# Tuning a nanobody against an XRE family regulator

The binder covers a patch of helices and connecting loops on its target, an XRE family transcriptional regulator from Opitutae. Aromatic and other hydrophobic side chains share this surface with acidic groups and exposed backbone. All structures and binding effects described here are computed estimates, untested by experiment.

Target sequence: MKTQNLIPLDPPGTILLQEFIEPMGLTQKACAAGSGIPYVRFNELIHGKRRISGEYALRLGYFFQMEPQFWINLQADYDLRKASRVQGNLKNKIHPASELIAV

Starting nanobody sequence: QVQLVESGGGLVQAGDSLRLSCAASGRDYSKYMLGWFRQAPGKERERVASIAGKRGFADYADSVKGRFTISRDNAKRTLYLQMNTLKPEDTAVYYCAAGKPGDPTYWGQGTQVTVSS

This is the structural model for those sequences.
Amino acid sequence: MKTQNLIPLDPPGTILLQEFIEPMGLTQKACAAGSGIPYVRFNELIHGKRRISGEYALRLGYFFQMEPQFWINLQADYDLRKASRVQGNLKNKIHPASELIAV
Amino acid sequence: QVQLVESGGGLVQAGDSLRLSCAASGRDYSKYMLGWFRQAPGKERERVASIAGKRGFADYADSVKGRFTISRDNAKRTLYLQMNTLKPEDTAVYYCAAGKPGDPTYWGQGTQVTVSS
């Protein structure tokens, strides 16, 4: 039985904008300056045109006072969930390694 | 301009659970990231857990992952820390904090948690 309670699939940039920047009353320009990420690249993060790298996770972590790992996990969670929604039947096509080891 | 008041601390034995509460008052409460910090005697204050965003994105120090749960009730303006499987090394003064970039961090007065072996 599949659950019907899927969490909305938001890109990391959408979460950064709508859950951090906007509620805190900050501008993208101020966040770019404060984090040290060039404005053009910061804008690309917001619009989903640039993924969150390790360097940017550090910069965002220090600026927003979240662990850098939070930002990496946000990107990884999005990637996995997106792939899962597109590739629904992989379990039927892929045999577990334990089947290869059985006598 | 946020005021924070912690409660729920006490003396417990190793393995016990304890729930801390933090009552928040002041303007623009929802604009702040909230968190729990702790400071043992002679040590620097360290972050325990934080919660941010409308959806409540939580983040934890490695030392408490799986044992502590941060949560909040925005209607009651209250932040919680559920502390399970307490250990003597969790002994500290626990502080509630509210912050955002560009503003000073607001701190509560702290509540003592003591875990005896």

Residues are numbered sequentially along each chain, without an antibody scheme. In the starting model, the binder's CDR2 loop sets Phe57 against target Ile15, Glu19 and Phe70, while its Arg55 pairs with target Asp10 and Glu19. In CDR3, binder Pro101 rests on target Leu26, Phe63 and Phe64. Each trial is compared with the parent, the best design up to that point.

## Trial 1: K100R and T105M

With K100R and T105M, is predicted binding to the target tightened or loosened?

Result: Tightened, by the look of the models. In CDR3, the binder's Arg100 keeps the hydrogen bond that lysine makes to the backbone of target Met24, though it loses lysine's close packing there in this model. Binder Met105 grazes target Gln65, whereas threonine has no lasting contact. These small changes do not clearly explain the gain, and neither substitution can be credited alone. Both are carried forward.

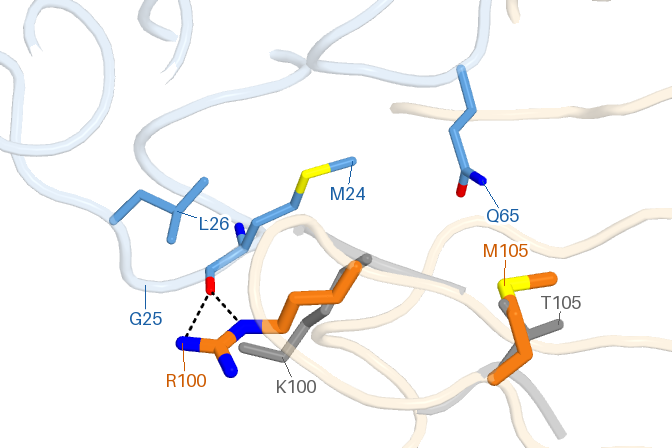
K100R and T105M, with old side chains in gray, new ones in orange, and target Met24, Gly25, Leu26 and Gln65 in blue. Here and below, any dashes link polar atoms that lie close in one sampled model; the description keeps to bonds found in a majority of the models.

## Trial 2: G102F

Would a colleague be right to expect the G102F variant to bind more poorly than the parent?

Result: No, it is predicted to bind more strongly. Glycine at this CDR3 position makes no consistent contact, but phenylalanine reaches target Leu26, Ala30, Gly34 and Phe63. The ring probably helps by burying hydrophobic surface beside the patch that binder Pro101 already covers. G102F joins the parent.

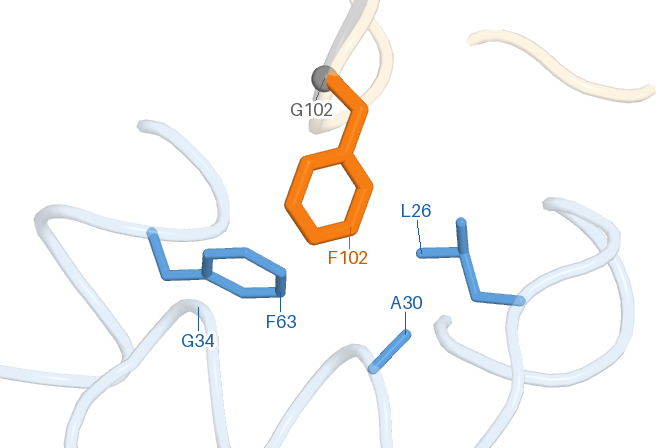
G102F with target Leu26, Ala30, Gly34 and Phe63.

## Trial 3: R55H and A58Y

Do R55H and A58Y render the modeled binder less effective?

Result: Yes, far less effective, according to the prediction. In the parent's CDR2, Arg55 forms a salt bridge with target Asp10 and meets Glu19 through packing and a backbone hydrogen bond. His55 instead lies against target Pro8 and Asp10, with a backbone hydrogen bond to the latter. Binder Tyr58 loses alanine's faint contact with target Phe70, and binder Phe102 leaves target Gly34.

Shorter and mostly uncharged, histidine plausibly suits this acidic area less well, although the tyrosine may share the blame. The parent stays.

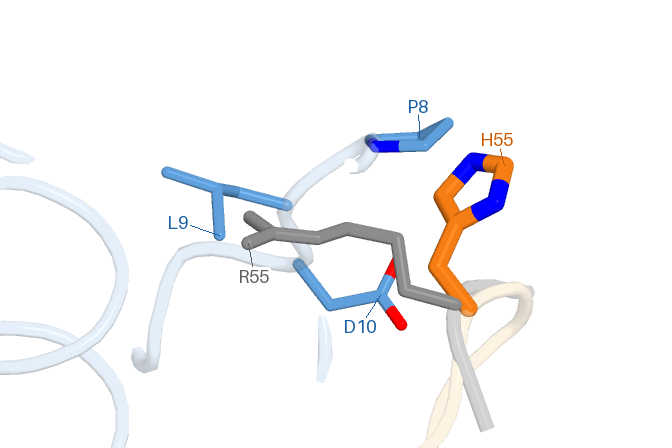
R55H with target Pro8, Leu9 and Asp10, the old binder overlaid on the new pose.

## Trial 4: G99Y

With G99Y, does the modeled hold on the target tighten or loosen?

Result: It tightens, as far as the prediction goes. Tyrosine gives this previously unengaged CDR3 position contacts with target Phe64 and Gln65, likely covering surface that glycine leaves open. Other contacts adjust: binder Met33 trades target Gln65 for Met24, and framework Arg47 gains target Met66, while binder Pro101 and Phe102 lose target Met24 and Gly34, respectively. G99Y is carried forward.

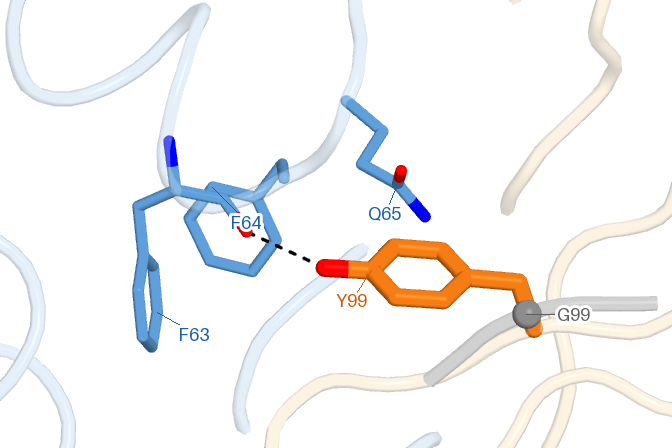
G99Y with target Phe63, Phe64 and Gln65.

## Trial 5: P101A

Would a colleague be right to expect the P101A variant to bind more poorly than the parent?

Result: Yes, and the predicted loss is large. The binder's Pro101 nestles against target Leu26, Phe63 and Phe64, while alanine reaches only Phe63. Proline's ring seems to fill this hydrophobic patch, and its restricted backbone may also hold CDR3 in shape. Proline stays.

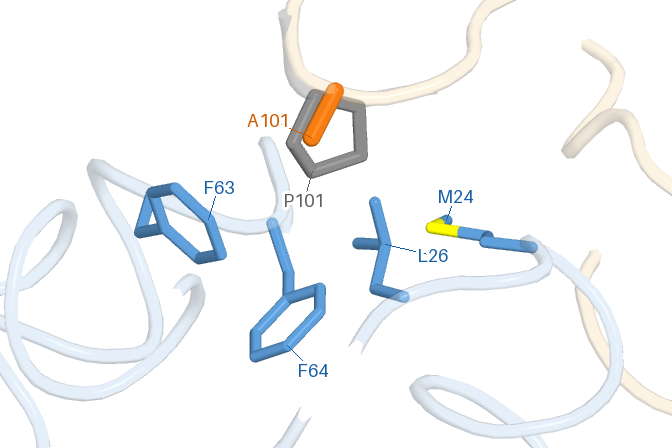
P101A with target Met24, Leu26, Phe63 and Phe64.

## Trial 6: R100D

Is R100D predicted to render the binder less effective?

Result: Yes, less effective in the models. In this parent, Arg100 both lies against target Met24 and hydrogen bonds to its backbone. Aspartate keeps the contact but loses the bond, and binder Arg47 loses its packing against target Glu67. A likely reason is that a carboxylate cannot donate a hydrogen bond to a backbone carbonyl. The substitution is dropped.

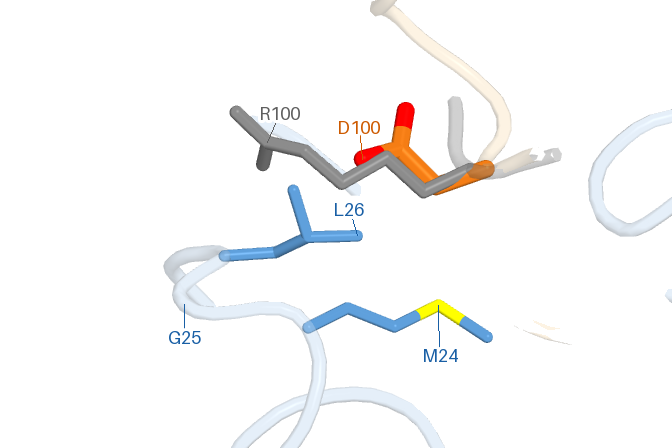
R100D with target Met24, Gly25 and Leu26.

## Trial 7: S50H

With S50H, is predicted binding tightened or loosened?

Result: Loosened, by the look of the models. Ser50 in the binder's CDR2 only brushes target Gln65, whereas histidine hydrogen bonds to that residue's backbone. Binder Lys31 also gains target Met24, and binder Lys54 and Arg55 gain packing and a salt bridge, respectively, with target Glu19. However, binder Arg47, Phe57 and Asp59 lose their respective contacts with target Met66, Leu74 and Phe70. The bulkier ring may shift the binder away from hydrophobic surface worth more than the new contacts. Serine stays.

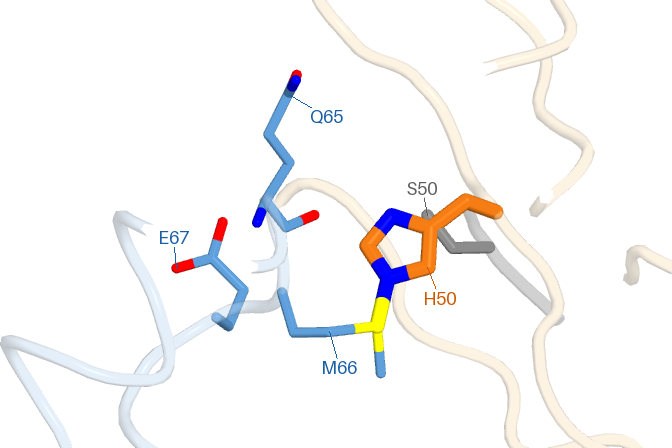
S50H with target Gln65, Met66 and Glu67.

## Trial 8: R100G

Is it true that the R100G variant is predicted to bind more poorly than the parent?

Result: Yes, its computed binding is weaker. Glycine gives up both the packing and the hydrogen bond at target Met24, leaving a glancing touch on Gln65. Aspartate loses the same bond and also fares worse, which suggests that the bond matters. Added flexibility in CDR3 could contribute too. Arginine is retained.

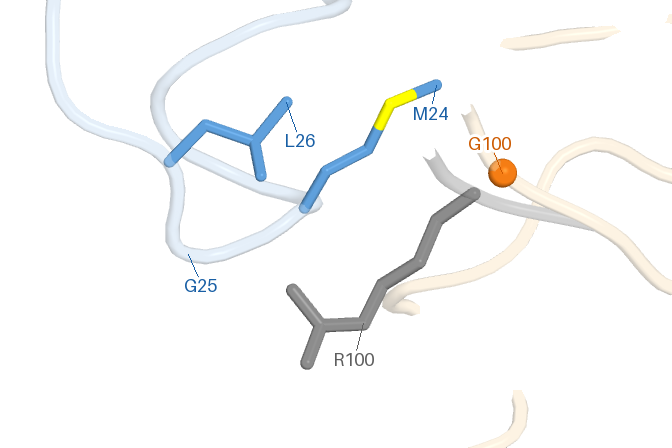
R100G with target Met24, Gly25 and Leu26.

## Trial 9: A58L

Does A58L render the modeled binder less effective?

Result: No, it is predicted to be about equally effective. Alanine and leucine at this CDR2 position both just skim target Phe70. Extra hydrophobic bulk presumably earns nothing when it finds no further surface to cover. The parent is unchanged.

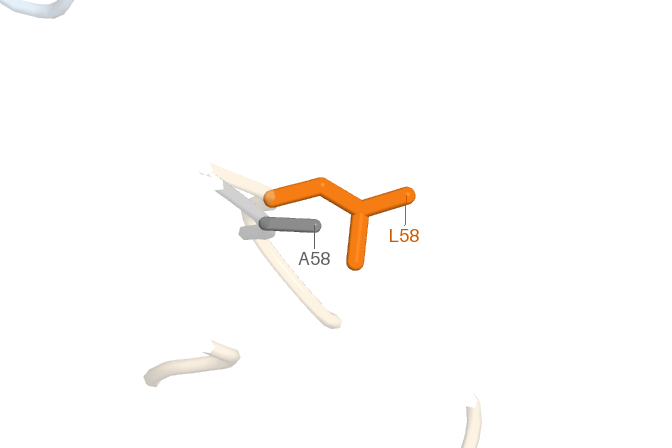
A58L, with no target residue near enough to be drawn.

## Trial 10: F57Y

With F57Y, is predicted binding tightened or loosened?

Result: Seemingly neither, in the models. Both rings at this CDR2 position sit against target Ile15, Glu19, Phe70 and Leu74. The shared aromatic ring appears to do the work, and the added hydroxyl forms no hydrogen bond with the target. Phenylalanine stays.

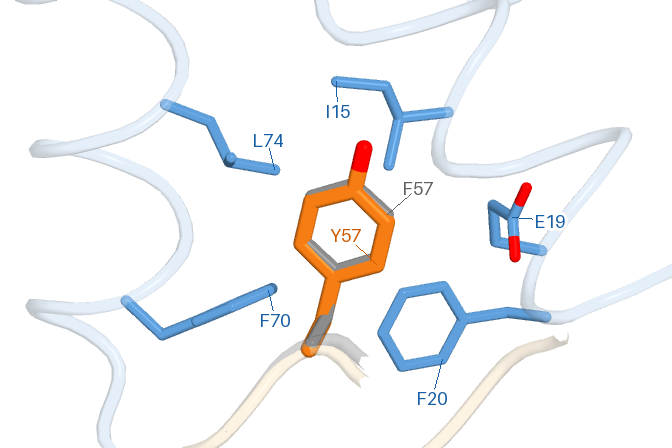
F57Y with target Ile15, Glu19, Phe20, Phe70 and Leu74.

## Trial 11: F102Y

Would a colleague be right to expect the F102Y variant to bind more poorly than the parent?

Result: No, predicted binding is comparable. Binder Phe102 contacts target Leu26, Ala30 and Phe63. Tyrosine keeps Ala30 and Phe63 and adds hydrogen bonds to the target backbone at Ala30 and Gly34, but loses Leu26. The polar gain may be offset by the lost packing and the cost of stripping water from the hydroxyl. The substitution is not adopted.

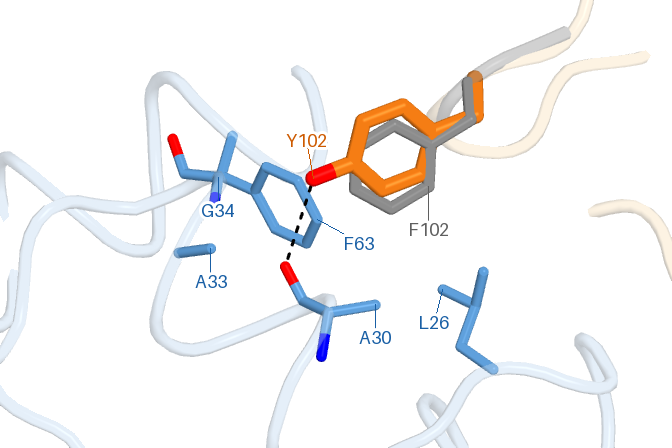
F102Y with target Leu26, Ala30, Ala33, Gly34 and Phe63.

## Trial 12: D59Y and Y99H

Are D59Y and Y99H predicted to render the binder less effective?

Result: Yes, less effective in the models. In CDR2, binder Asp59 contacts target Met66, Glu67 and Phe70 and hydrogen bonds to the Glu67 backbone. Tyrosine loses that bond and exchanges Met66 for Gln69. In CDR3, binder His99 stays against target Gln65 and hydrogen bonds to it and to the Phe64 backbone, but lacks Tyr99's packing against Phe64.

Contact with target Met24 passes from binder Met33 to Lys31. Binder Arg47 loses packing against target Glu67, while binder Arg55 gains a salt bridge to target Glu19. The new interactions apparently fail to repay those lost, but either substitution could be responsible. Neither is kept.

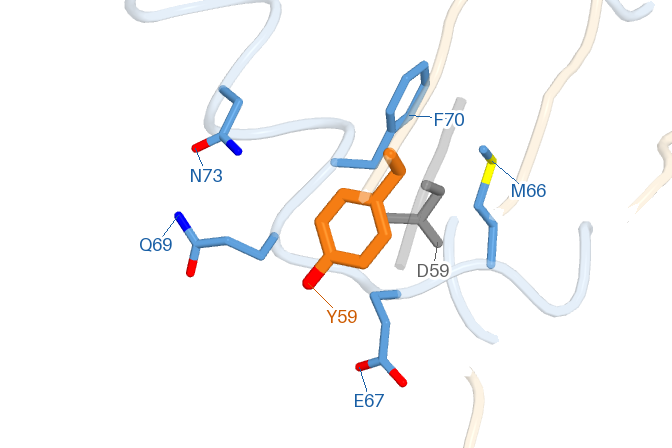
D59Y with target Met66, Glu67, Gln69, Phe70 and Asn73.

## Trial 13: S50E and D59E

With S50E and D59E, does the modeled hold on the target tighten or loosen?

Result: It loosens, going by the prediction. Binder Glu50 leans on target Met66 in place of serine's light touch on Gln65. Binder Glu59 retains only target Phe70, losing Met66, Glu67 and the backbone hydrogen bond. Binder Phe57 also leaves target Leu74, although Lys31 gains target Met24 and Arg55 gains a salt bridge to target Glu19.

Glutamate may be too long to reproduce aspartate's bond, and added negative charge near target Glu67 may be unwelcome. This trial cannot separate those effects. The parent stays.

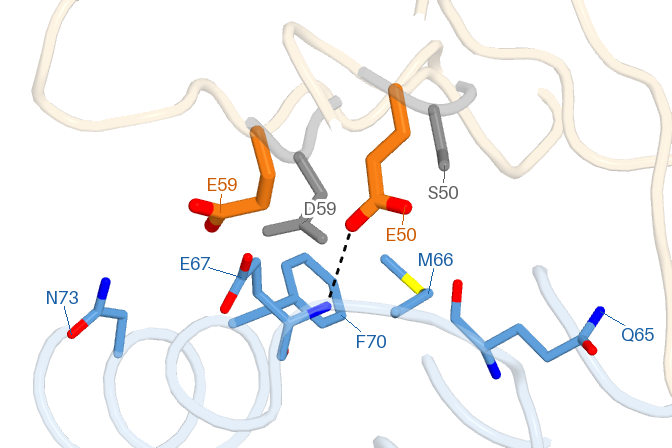
S50E and D59E with target Gln65, Met66, Glu67, Phe70 and Asn73.

## Trial 14: R100V and P101A

Is it true that the variant with R100V and P101A is predicted to bind more poorly than the parent?

Result: Yes, its computed binding is far weaker. Binder Val100 touches target Met24 without arginine's hydrogen bond. Binder Ala101 merely grazes target Met24 and Phe63, replacing proline's snug fit against Leu26, Phe63 and Phe64. Binder Phe102 loses target Ala30, while Arg55 gains a salt bridge to target Glu19. Since P101A alone causes a large predicted loss, valine's share is uncertain. Both are dropped.

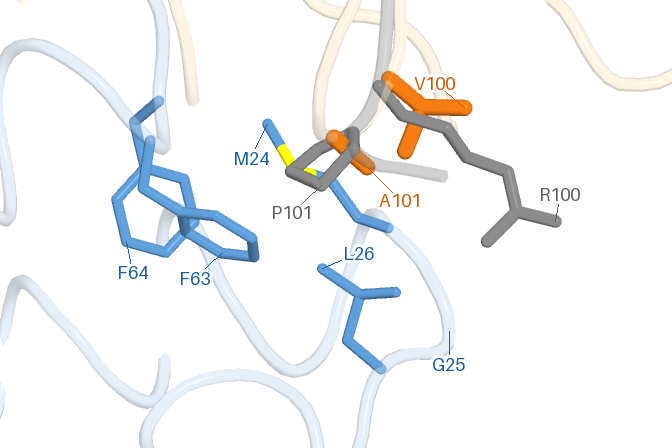
R100V and P101A with target Met24, Gly25, Leu26, Phe63 and Phe64.

## Trial 15: A58S

Does A58S render the modeled binder less effective?

Result: No, it is predicted to be about as effective. Serine, like alanine and leucine, makes only marginal contact with target Phe70. This tolerance points toward R55H as the main problem in trial 3, though tyrosine at binder position 58 has not been tried alone. Alanine stays.

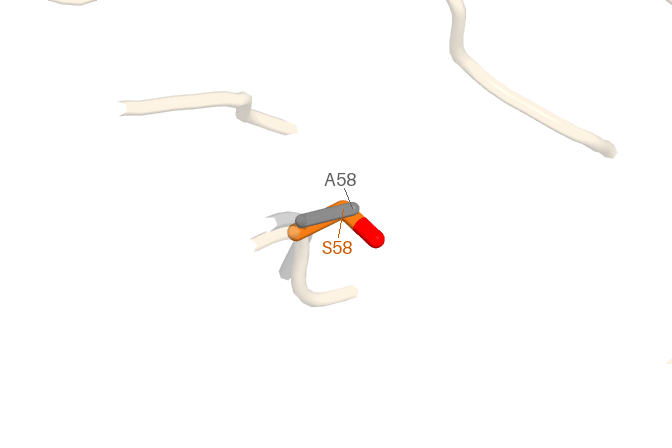
A58S, with no target residue close enough to show.

## Trial 16: P101L and F102W

With P101L and F102W, is predicted binding tightened or loosened?

Result: Greatly loosened, by the look of the models. The parent's Pro101 and Phe102 together cover target Leu26, Ala30, Phe63 and Phe64. The variant cannot be placed reliably on the target, so its contacts offer no explanation. Larger side chains might crowd the patch, or losing proline might reshape CDR3. Neither substitution is kept.

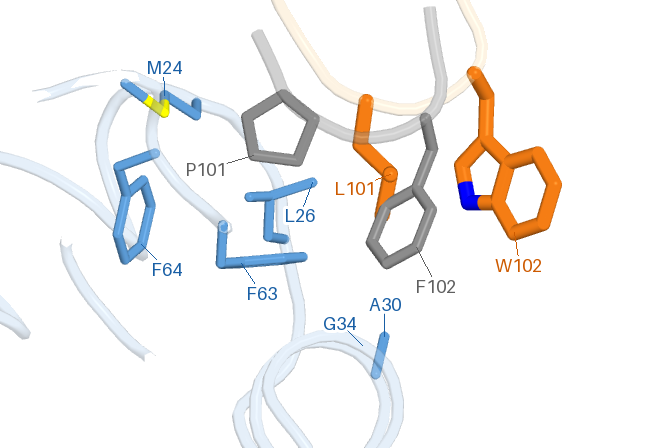
P101L and F102W overlaid on the earlier design's pose, with target Met24, Leu26, Ala30, Gly34, Phe63 and Phe64.

## Trial 17: S30W and F57Y

Would a colleague be right to expect the variant with S30W and F57Y to bind more poorly than the parent?

Result: No, predicted binding is comparable. In CDR1, binder Ser30 brushes target Pro23, and tryptophan finds no stable contact, suggesting a peripheral position. Binder Tyr57 again preserves phenylalanine's contacts with target Ile15, Glu19, Phe70 and Leu74. The parent is retained.

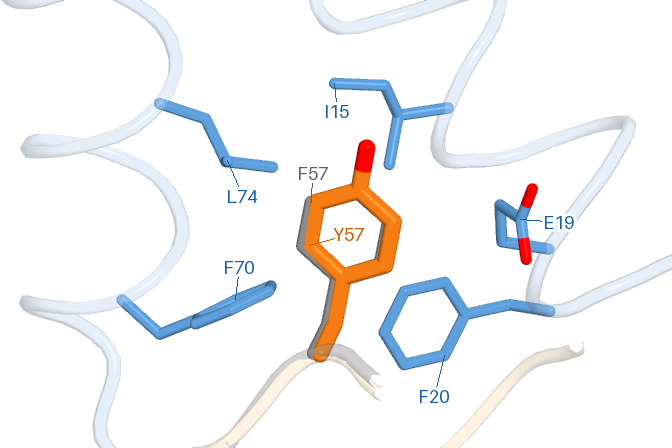
F57Y with target Ile15, Glu19, Phe20, Phe70 and Leu74.

## What does this target want from a binder?

The best design overall comes from trial 4 and carries G99Y, K100R, G102F and T105M, all in CDR3. Its interface is modeled with confidence, and it is predicted to bind far better than the starting nanobody.

Final sequence: QVQLVESGGGLVQAGDSLRLSCAASGRDYSKYMLGWFRQAPGKERERVASIAGKRGFADYADSVKGRFTISRDNAKRTLYLQMNTLKPEDTAVYYCAAYRPFDPMYWGQGTQVTVSS

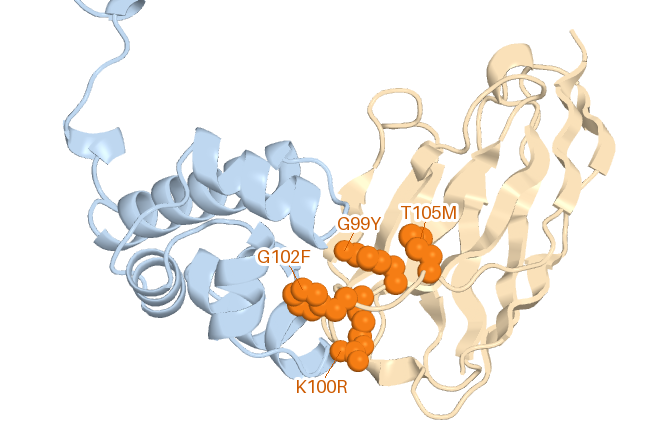
The whole final complex, with the target in pale blue, the binder in pale orange and the side chains that differ from the start as orange spheres.

The predictions favor a CDR3 that covers the target's hydrophobic patch around Leu26, Ala30, Phe63 and Phe64. On the binder, that means tyrosine at 99, proline at 101, and phenylalanine or tyrosine at 102. Position 100 appears to need a long hydrogen bond donor, such as arginine, to reach the backbone of target Met24.

In CDR2, the models favor phenylalanine or tyrosine at 57 and a small residue such as serine at 50. They also support keeping Arg55 beside target Asp10 and Glu19, and Asp59 at the backbone of target Glu67, although that evidence comes from paired substitutions. Binder Met33, Arg47, Ala52 and Lys54 contribute contacts but are never varied.

The changes the predictions discourage are replacing binder Pro101, removing the donor at 100, and gaining hydrogen bonds at the expense of broad hydrophobic contact. Added bulk at binder positions 30 and 58, where it finds no new target surface, brings no predicted benefit.